Q: The target is an excisionase, and the binder is an antibody Fv with a heavy chain (HC) and a light chain (LC).

Target sequence: MQKYDSKSRRLSIGEASQRLGVHPDTLRRWETAGRISSTRTLGNQRRYEEIDIDALADGYSPDKGSDQ

Starting Fv: VH: QVQLVESGGGVVRPGRSLRLSCAASGFDFGYYWMNWVRQAPGKGLEWVAYILGAGEKKYYRDSVKGRFTISRDDSKNTLYLQMNSLRTEDTAVYYCARLRLKVISPTTLLQALDVWGLGTTVTVSS VL: DIVMTQSPLSLSVTPGEPASISCRSSQSLVDDFGNNYLDWYLQKPGHSPQLLIYLASNRESGVPDRFSGSGSGTEYTLKISRVEAEDVGVYYCMQNGKIPRTFGQGTKLEIK

In silico complex, binder last:
Amino acid sequence: MQKYDSKSRRLSIGEASQRLGVHPDTLRRWETAGRISSTRTLGNQRRYEEIDIDALADGYSPDKGSDQ
Amino acid sequence: QVQLVESGGGVVRPGRSLRLSCAASGFDFGYYWMNWVRQAPGKGLEWVAYILGAGEKKYYRDSVKGRFTISRDDSKNTLYLQMNSLRTEDTAVYYCARLRLKVISPTTLLQALDVWGLGTTVTVSS
Amino acid sequence: DIVMTQSPLSLSVTPGEPASISCRSSQSLVDDFGNNYLDWYLQKPGHSPQLLIYLASNRESGVPDRFSGSGSGTEYTLKISRVEAEDVGVYYCMQNGKIPRTFGQGTKLEIK
Repeated sequence: MQKYDSKSRRLSIGEASQRLGVHPDTLRRWETAGRISSTRTLGNQRRYEEIDIDALADGYSPDKGSDQ
Repeated sequence: QVQLVESGGGVVRPGRSLRLSCAASGFDFGYYWMNWVRQAPGKGLEWVAYILGAGEKKYYRDSVKGRFTISRDDSKNTLYLQMNSLRTEDTAVYYCARLRLKVISPTTLLQALDVWGLGTTVTVSS
Repeated sequence: DIVMTQSPLSLSVTPGEPASISCRSSQSLVDDFGNNYLDWYLQKPGHSPQLLIYLASNRESGVPDRFSGSGSGTEYTLKISRVEAEDVGVYYCMQNGKIPRTFGQGTKLEIK
């Protein structure tokens, strides 16, 4: 995956919750607690940056330094 | 090795501005959410600000809202804190800290400040 | 803001003896799923802080097993089963259950 490609893509709450293996209500509770964030469409629907969701899913190691 | 190095501190008079930088190395910076934490001389730790990835969501402690701006440039692996309208109570060592944030079960989000920088000193005095 | 209160603010311990530090929060740090959003940090003299314990009871990698965390809700404890000279420093609890994140005032541990 190219890191910069993912920055232009936004996920719905359904897509984000599916990638993380959590219920959409769990994501909403985490957002209310300030643990994750979303933006809102004009229709007040949540959108999540793909890179933020990938970071949550990847479990990135502190000592992993490769760029790929 | 994973490393965070702050710079940009100095001695300034009240009302002036400073910009702090935090250079990251040894990890994929764009996948980590970042914090600033400060420590006044002889005092404890105080959380200042937090920035989430490419979405540029930013959170601040109340005493710095409207004066400080956290930002990041992922192409340079660098975190910033723009500090405007500085006050004597902003005098502190400023640390950047990396947030390890991971879903570890359907209901548990691990989060912790797992890597800290060396600190840069800001002194605001008349 | 959630106020974090540590006790004691200072303690002096003979090497090899246990130490216990408590941290109380003004609001519950537990979420709907039972997770306790309380971390412990150590700042050794002349150094930046380092993570010891996350989610109240989980030891960070590389932290000796003589450190343990416990507690729930508004009451949390860090225990050191046998204090060593390298454990000297200031211990902070931090809640990350709500914004703004807040620290306790710190507990200075010294060797007697």

Which part of the target is involved?

A: The site is largely helical, including W30, I51, D52 and L56, and takes in a loop running from G34 to S38. All structures here are models, and every effect on binding is computed from them, not measured. Numbering is sequential along each chain and follows no antibody scheme.

Q: What does the first design, HC G26E, do?

A: Predicted binding is unchanged. Neither the starting Fv nor this CDR-H1 variant settles into a reliable pose, so there are no contacts to compare. The start remains the reference, the design on which new swaps are made.

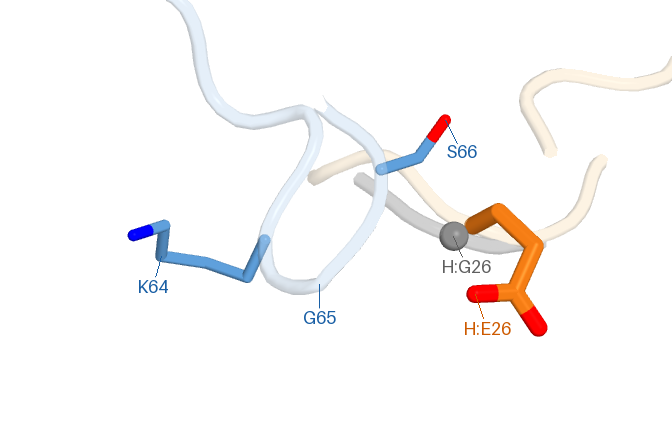
HC G26E is shown with the old side chain in gray, the new one in orange, and target K64, G65 and S66 in blue. In every panel, a dashed line is a polar contact in that particular model; the text follows the consensus of the predictions, so the two can differ.

Q: And HC Y31H/R100M?

A: It performs about like the reference in silico and is not kept. The model does place this Fv, with HC H31 against target I51 and A55 and HC M100 against target K64, but that brings no clear advantage.

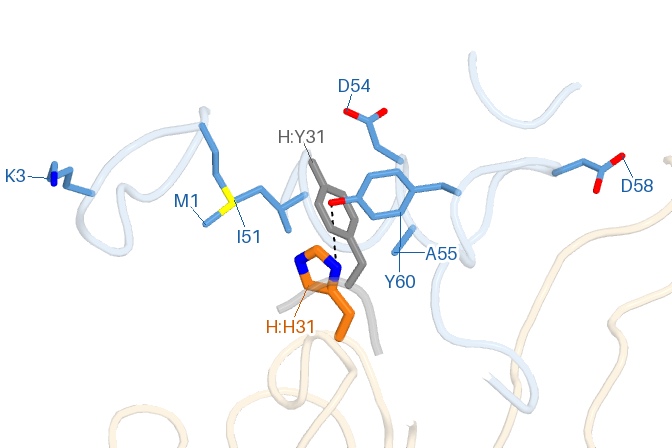
HC Y31H is shown with target I51, D54 and A55.

Q: What about HC W33N/L52I?

A: Predicted binding stays level. CDR-H1 loses a large aromatic ring and a CDR-H2 side chain changes shape slightly, but the pose is too uncertain to interpret either swap.

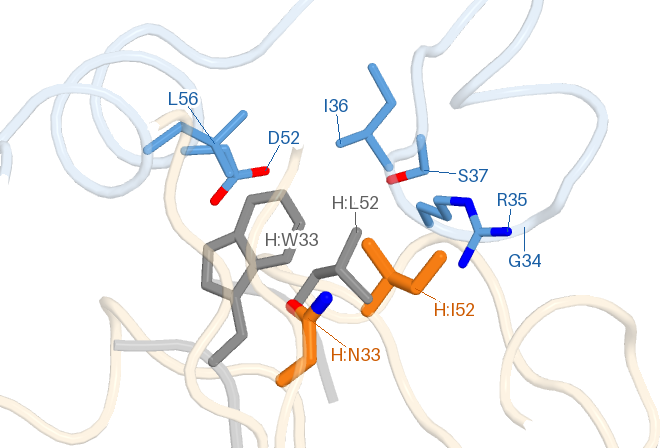
HC W33N/L52I appears with target I36, S37, D52 and L56.

Q: How does LC N96E fare?

A: It makes no appreciable difference in silico. With this added negative charge in CDR-L3, the Fv's placement remains unresolved.

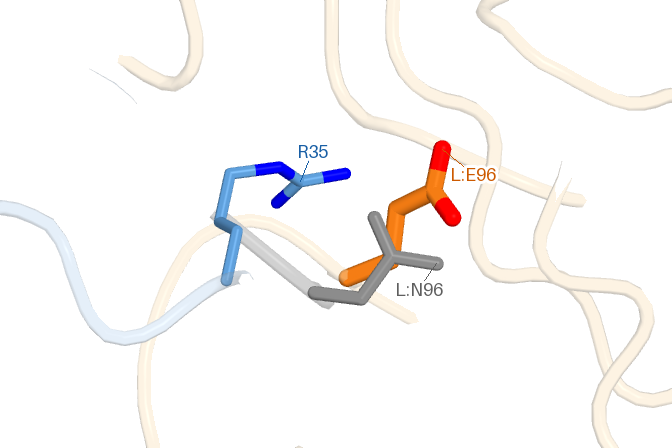
LC N96E is drawn with target R35.

Q: What happens with HC D28P/L109K?

A: This design underperforms in silico. Proline restricts the CDR-H1 backbone, and lysine replaces a hydrophobic side chain in CDR-H3. Either could be responsible, and there are no dependable contacts to consult.

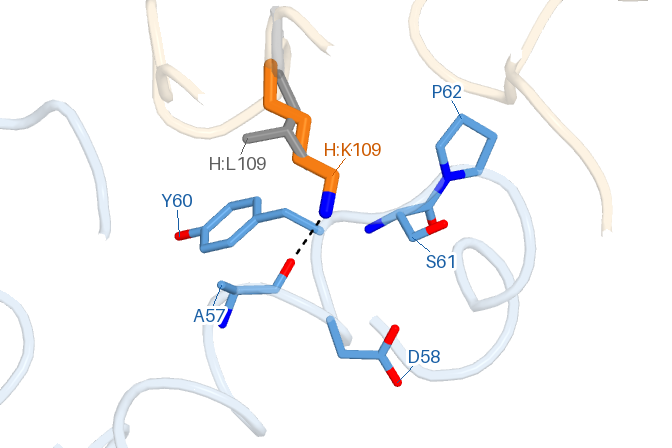
HC L109K is shown with target D58, Y60 and P62, with the old binder laid onto the new pose.

Q: And HC V103I?

A: The extra carbon in CDR-H3 leaves predicted binding unchanged, and the pose is still uncertain.

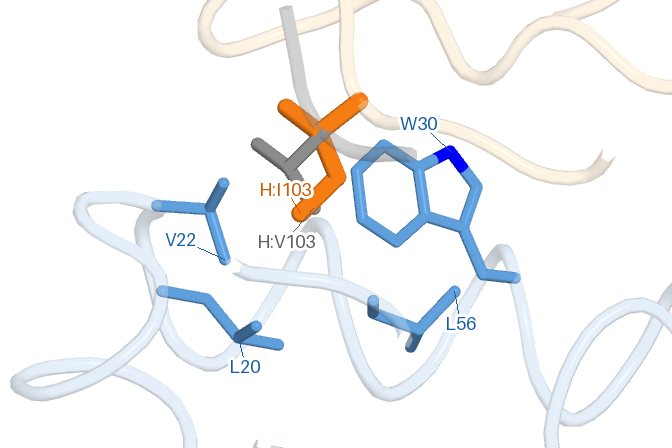
HC V103I appears with target L20, V22, W30 and L56.

Q: What does HC Y31F do?

A: It roughly matches the reference in silico and is not carried forward. The ring, now without its hydroxyl, rests against target K3, Y4 and A55. As with histidine here, a defined pose alone does not mean better predicted binding.

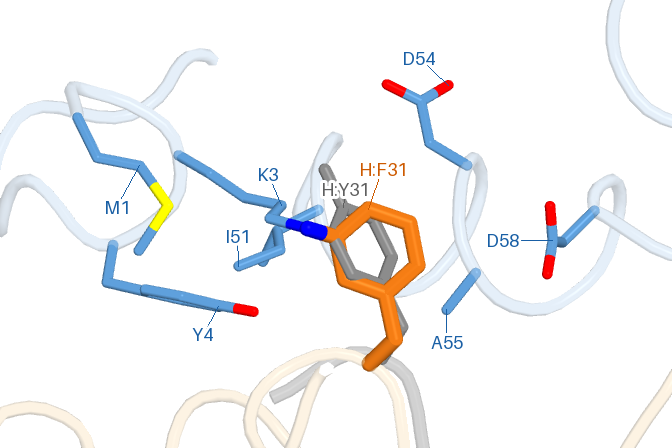
HC Y31F is drawn with target K3, Y4 and A55.

Q: And HC P106H?

A: Predicted binding holds steady, so the start is still the reference. Replacing this rigid CDR-H3 proline with histidine yields no trustworthy pose.

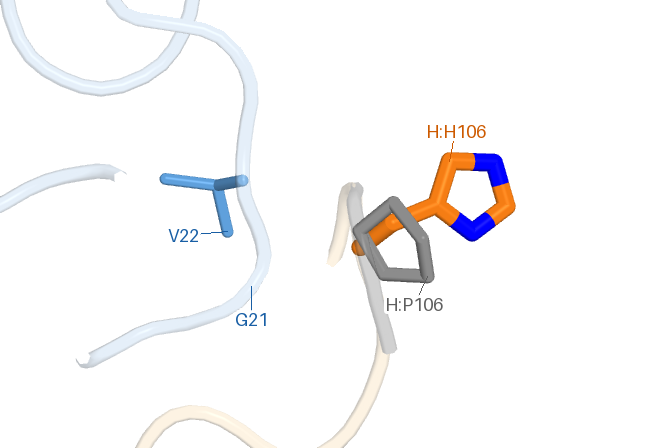
HC P106H is shown with target G21 and V22.

Q: How about HC F27H/G30R?

A: This pair is predicted to boost binding greatly, and it becomes the reference. Where the start has no settled pose, HC R30 now lies against target I51, while HC H27 makes no lasting target contact. Arginine's long aliphatic stem may cover the isoleucine as glycine cannot, and histidine may alter the shape of CDR-H1. Since the swaps come together, neither can take the credit.

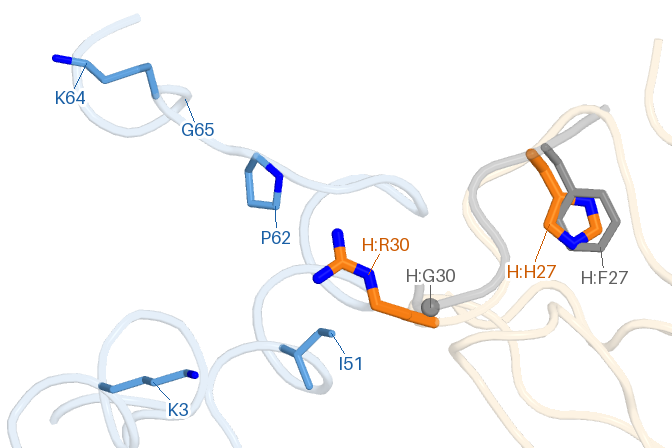
HC F27H/G30R appears with target K3, I51, P62 and K64.

Q: What comes of HC G55V?

A: Predicted binding is improved, and the swap is kept. The CDR-H2 glycine only grazes target E49 and D52, whereas the valine hydrogen-bonds to target D52 through its backbone. Elsewhere, HC L109 gains contact with target L56. Valine's branched side chain may limit the loop's freedom and hold that backbone toward the aspartate.

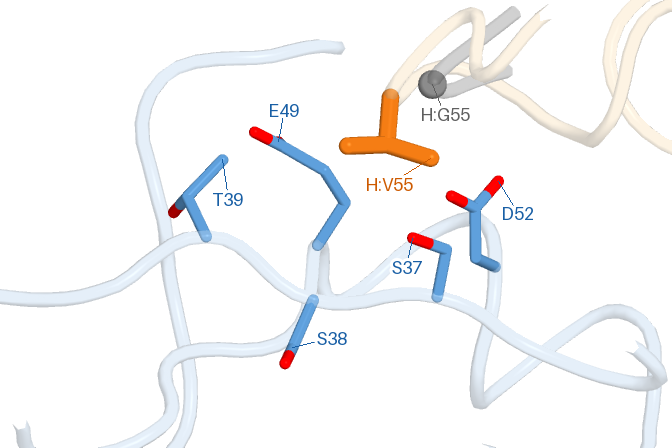
HC G55V is drawn with target S37, E49 and D52.

Q: How does HC W33F fare?

A: It ties with the reference in silico, so tryptophan stays. The old ring touches target I36, D52 and L56, and the smaller one keeps only the last two. Meanwhile HC Y31 reaches target D54 and HC V55 reaches target E49, which may offset the loss.

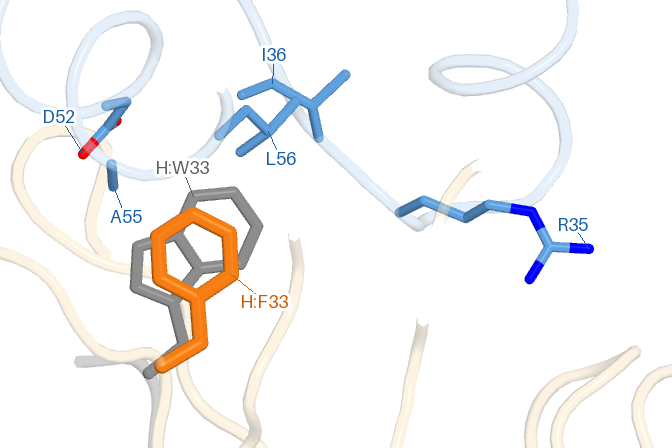
HC W33F is shown with target I36, D52 and L56.

Q: And HC R30W/L52T?

A: Predicted binding is reduced, and the pair is dropped. HC W30 meets target I51 as the arginine does. HC L52 lies against target I36 and S37, while threonine hydrogen-bonds to that serine but leaves the isoleucine. HC W33 gives up target D52 and L56 for R35, HC L109 also loses target L56, and HC V55 picks up target S38. The new contacts probably do not repay the lost hydrophobic packing, though either swap could be the cause.

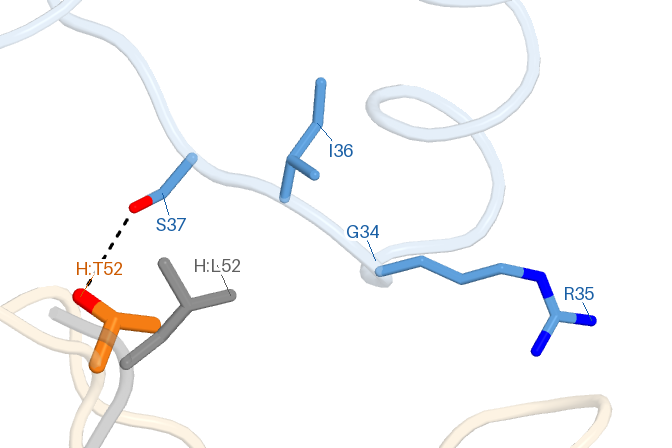
HC L52T appears with target I36 and S37.

Q: What does HC L101S do?

A: It outperforms the reference in silico and replaces it. The CDR-H3 leucine presses on target L56, while serine only brushes target A55 and L56. HC K102 loses its packing against target D58, but HC Q111 gains a hydrogen bond to the backbone of target R35. Serine's own contacts do not explain the gain; a smaller residue may let the loop settle differently.

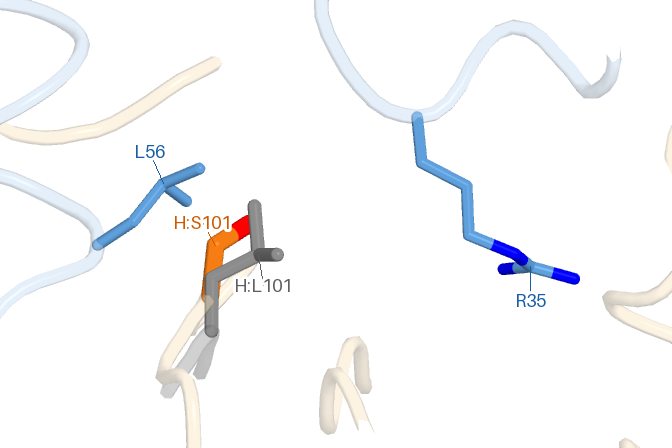
HC L101S is drawn with target R35 and L56.

Q: What about HC W33Y/Q111V?

A: It is predicted to diminish binding sharply and is not kept. Tyrosine only skims target I36, D52 and L56, where tryptophan sits snugly. HC Q111 lies along target R35 and hydrogen-bonds to its backbone and side chain, whereas valine cannot make those bonds and scarcely reaches it. New contacts from HC Y50 to target G34 and HC V55 to target E49 seem too little to compensate. Both swaps remove contacts, so the blame cannot be divided.

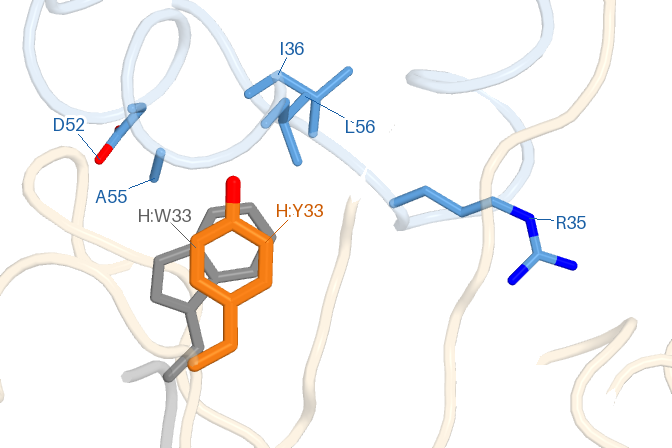
HC W33Y is shown with target R35, I36, D52 and L56.

Q: And HC K57L/S101M?

A: This design underperforms in silico, and the reference stands. HC L57 touches target S37 just as the lysine does, and methionine restores the packing on target L56 that serine lacks. However, HC L52 and V55 lose target S37, and HC V55 loses its backbone bond to target D52. Bulk at HC 101 may disturb the fit, consistent with serine beating leucine, but the CDR-H2 swap could also contribute.

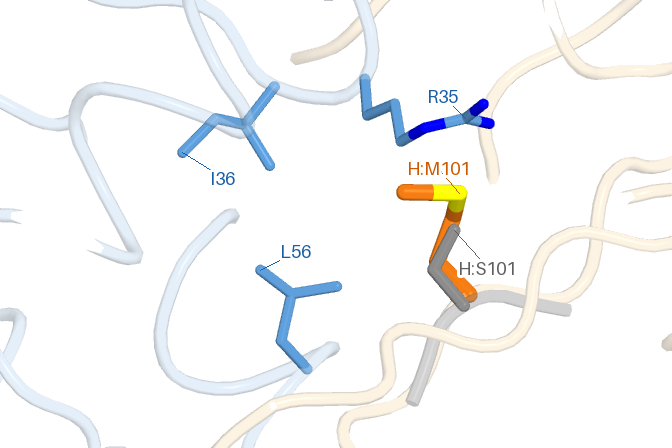
HC S101M appears with target R35, I36 and L56.

Q: What happens with HC W33F/LC G97N?

A: Predicted binding is improved, making this the reference. HC F33 keeps tryptophan's contacts with target I36, D52 and L56 and adds A55. In CDR-L3, both glycine and asparagine merely graze target R35. HC Y50 gains a hydrogen bond to the backbone of target G34, and HC S101 closes in on target L56. HC W33F alone is neutral on an earlier reference, so the gain may depend on LC N97, on the presence of HC S101, or on both.

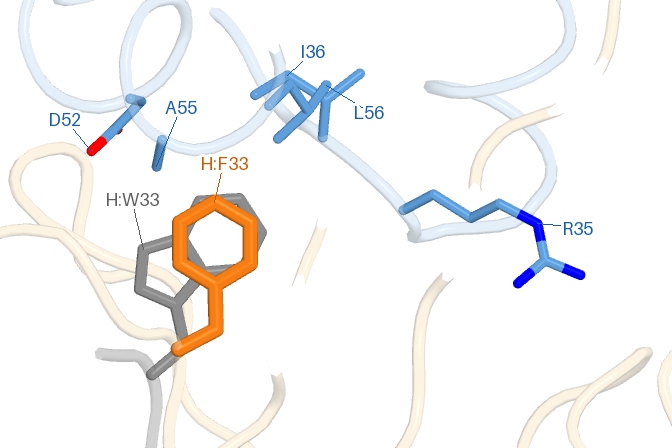
HC W33F is drawn with target I36, D52, A55 and L56.

Q: How does HC L109E fare?

A: Predicted binding is greatly reduced, so leucine stays. Glutamate lies against the same target residues, W30, R35 and L56, but the pose moves: HC F33 loses target D52 and A55, and HC S101 loses target L56. Burying a charge beside tryptophan and leucine probably costs more than the nearby arginine can repay.

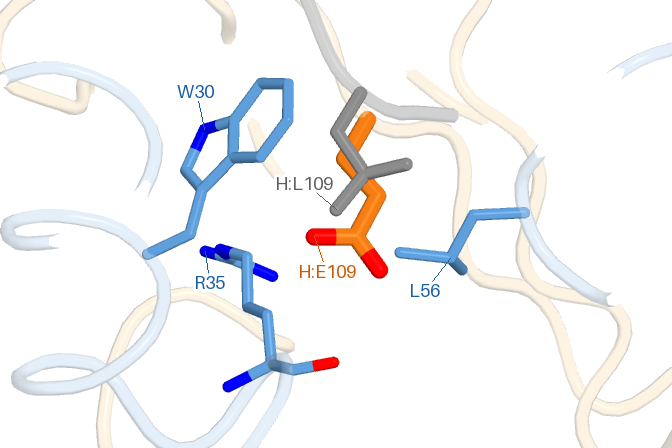
HC L109E is shown with target W30, R35 and L56.

Q: Which design ranks highest overall?

A: The one carrying HC F27H/G30R/W33F/G55V/L101S and LC G97N. It far outperforms the start in silico, and its interface is modelled with confidence.

Final Fv: VH: QVQLVESGGGVVRPGRSLRLSCAASGHDFRYYFMNWVRQAPGKGLEWVAYILGAVEKKYYRDSVKGRFTISRDDSKNTLYLQMNSLRTEDTAVYYCARLRSKVISPTTLLQALDVWGLGTTVTVSS VL: DIVMTQSPLSLSVTPGEPASISCRSSQSLVDDFGNNYLDWYLQKPGHSPQLLIYLASNRESGVPDRFSGSGSGTEYTLKISRVEAEDVGVYYCMQNNKIPRTFGQGTKLEIK

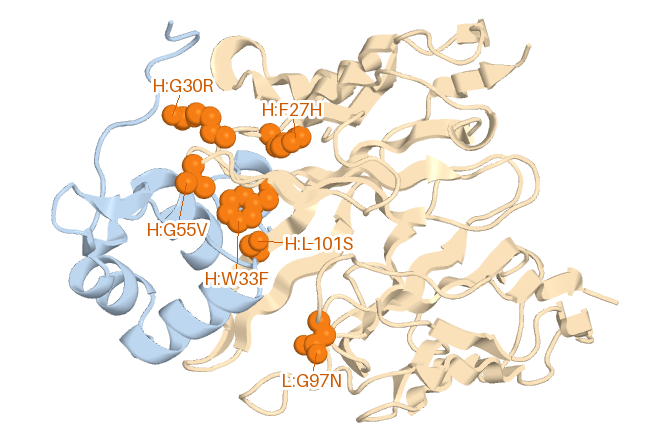
The whole final complex is shown with the target in pale blue, the Fv in pale orange, and side chains that differ from the start as orange spheres.

Q: What does this target want from a binder?

A: The predictions favor hydrophobic cover for target W30, I36 and L56, shared among HC F33, L52, V103 and L109, with a small residue at HC 101. HC R30 and Y31 cover target I51, the arginine being favored in company with HC H27.

Polar contacts surround that patch. HC Q111 and the backbone of LC N96 hydrogen-bond to target R35, and the backbones of HC A54 and V55 to target D52, with valine preferred over glycine at HC 55. Salt bridges join HC K102 to target D58 and LC D32 to target R29, though no swap tests them.

The predictions argue most directly against charge at HC 109. On the weaker evidence of paired swaps, they also discourage losing the glutamine at HC 111, trading HC L52 for a small polar residue, or returning bulk to HC 101.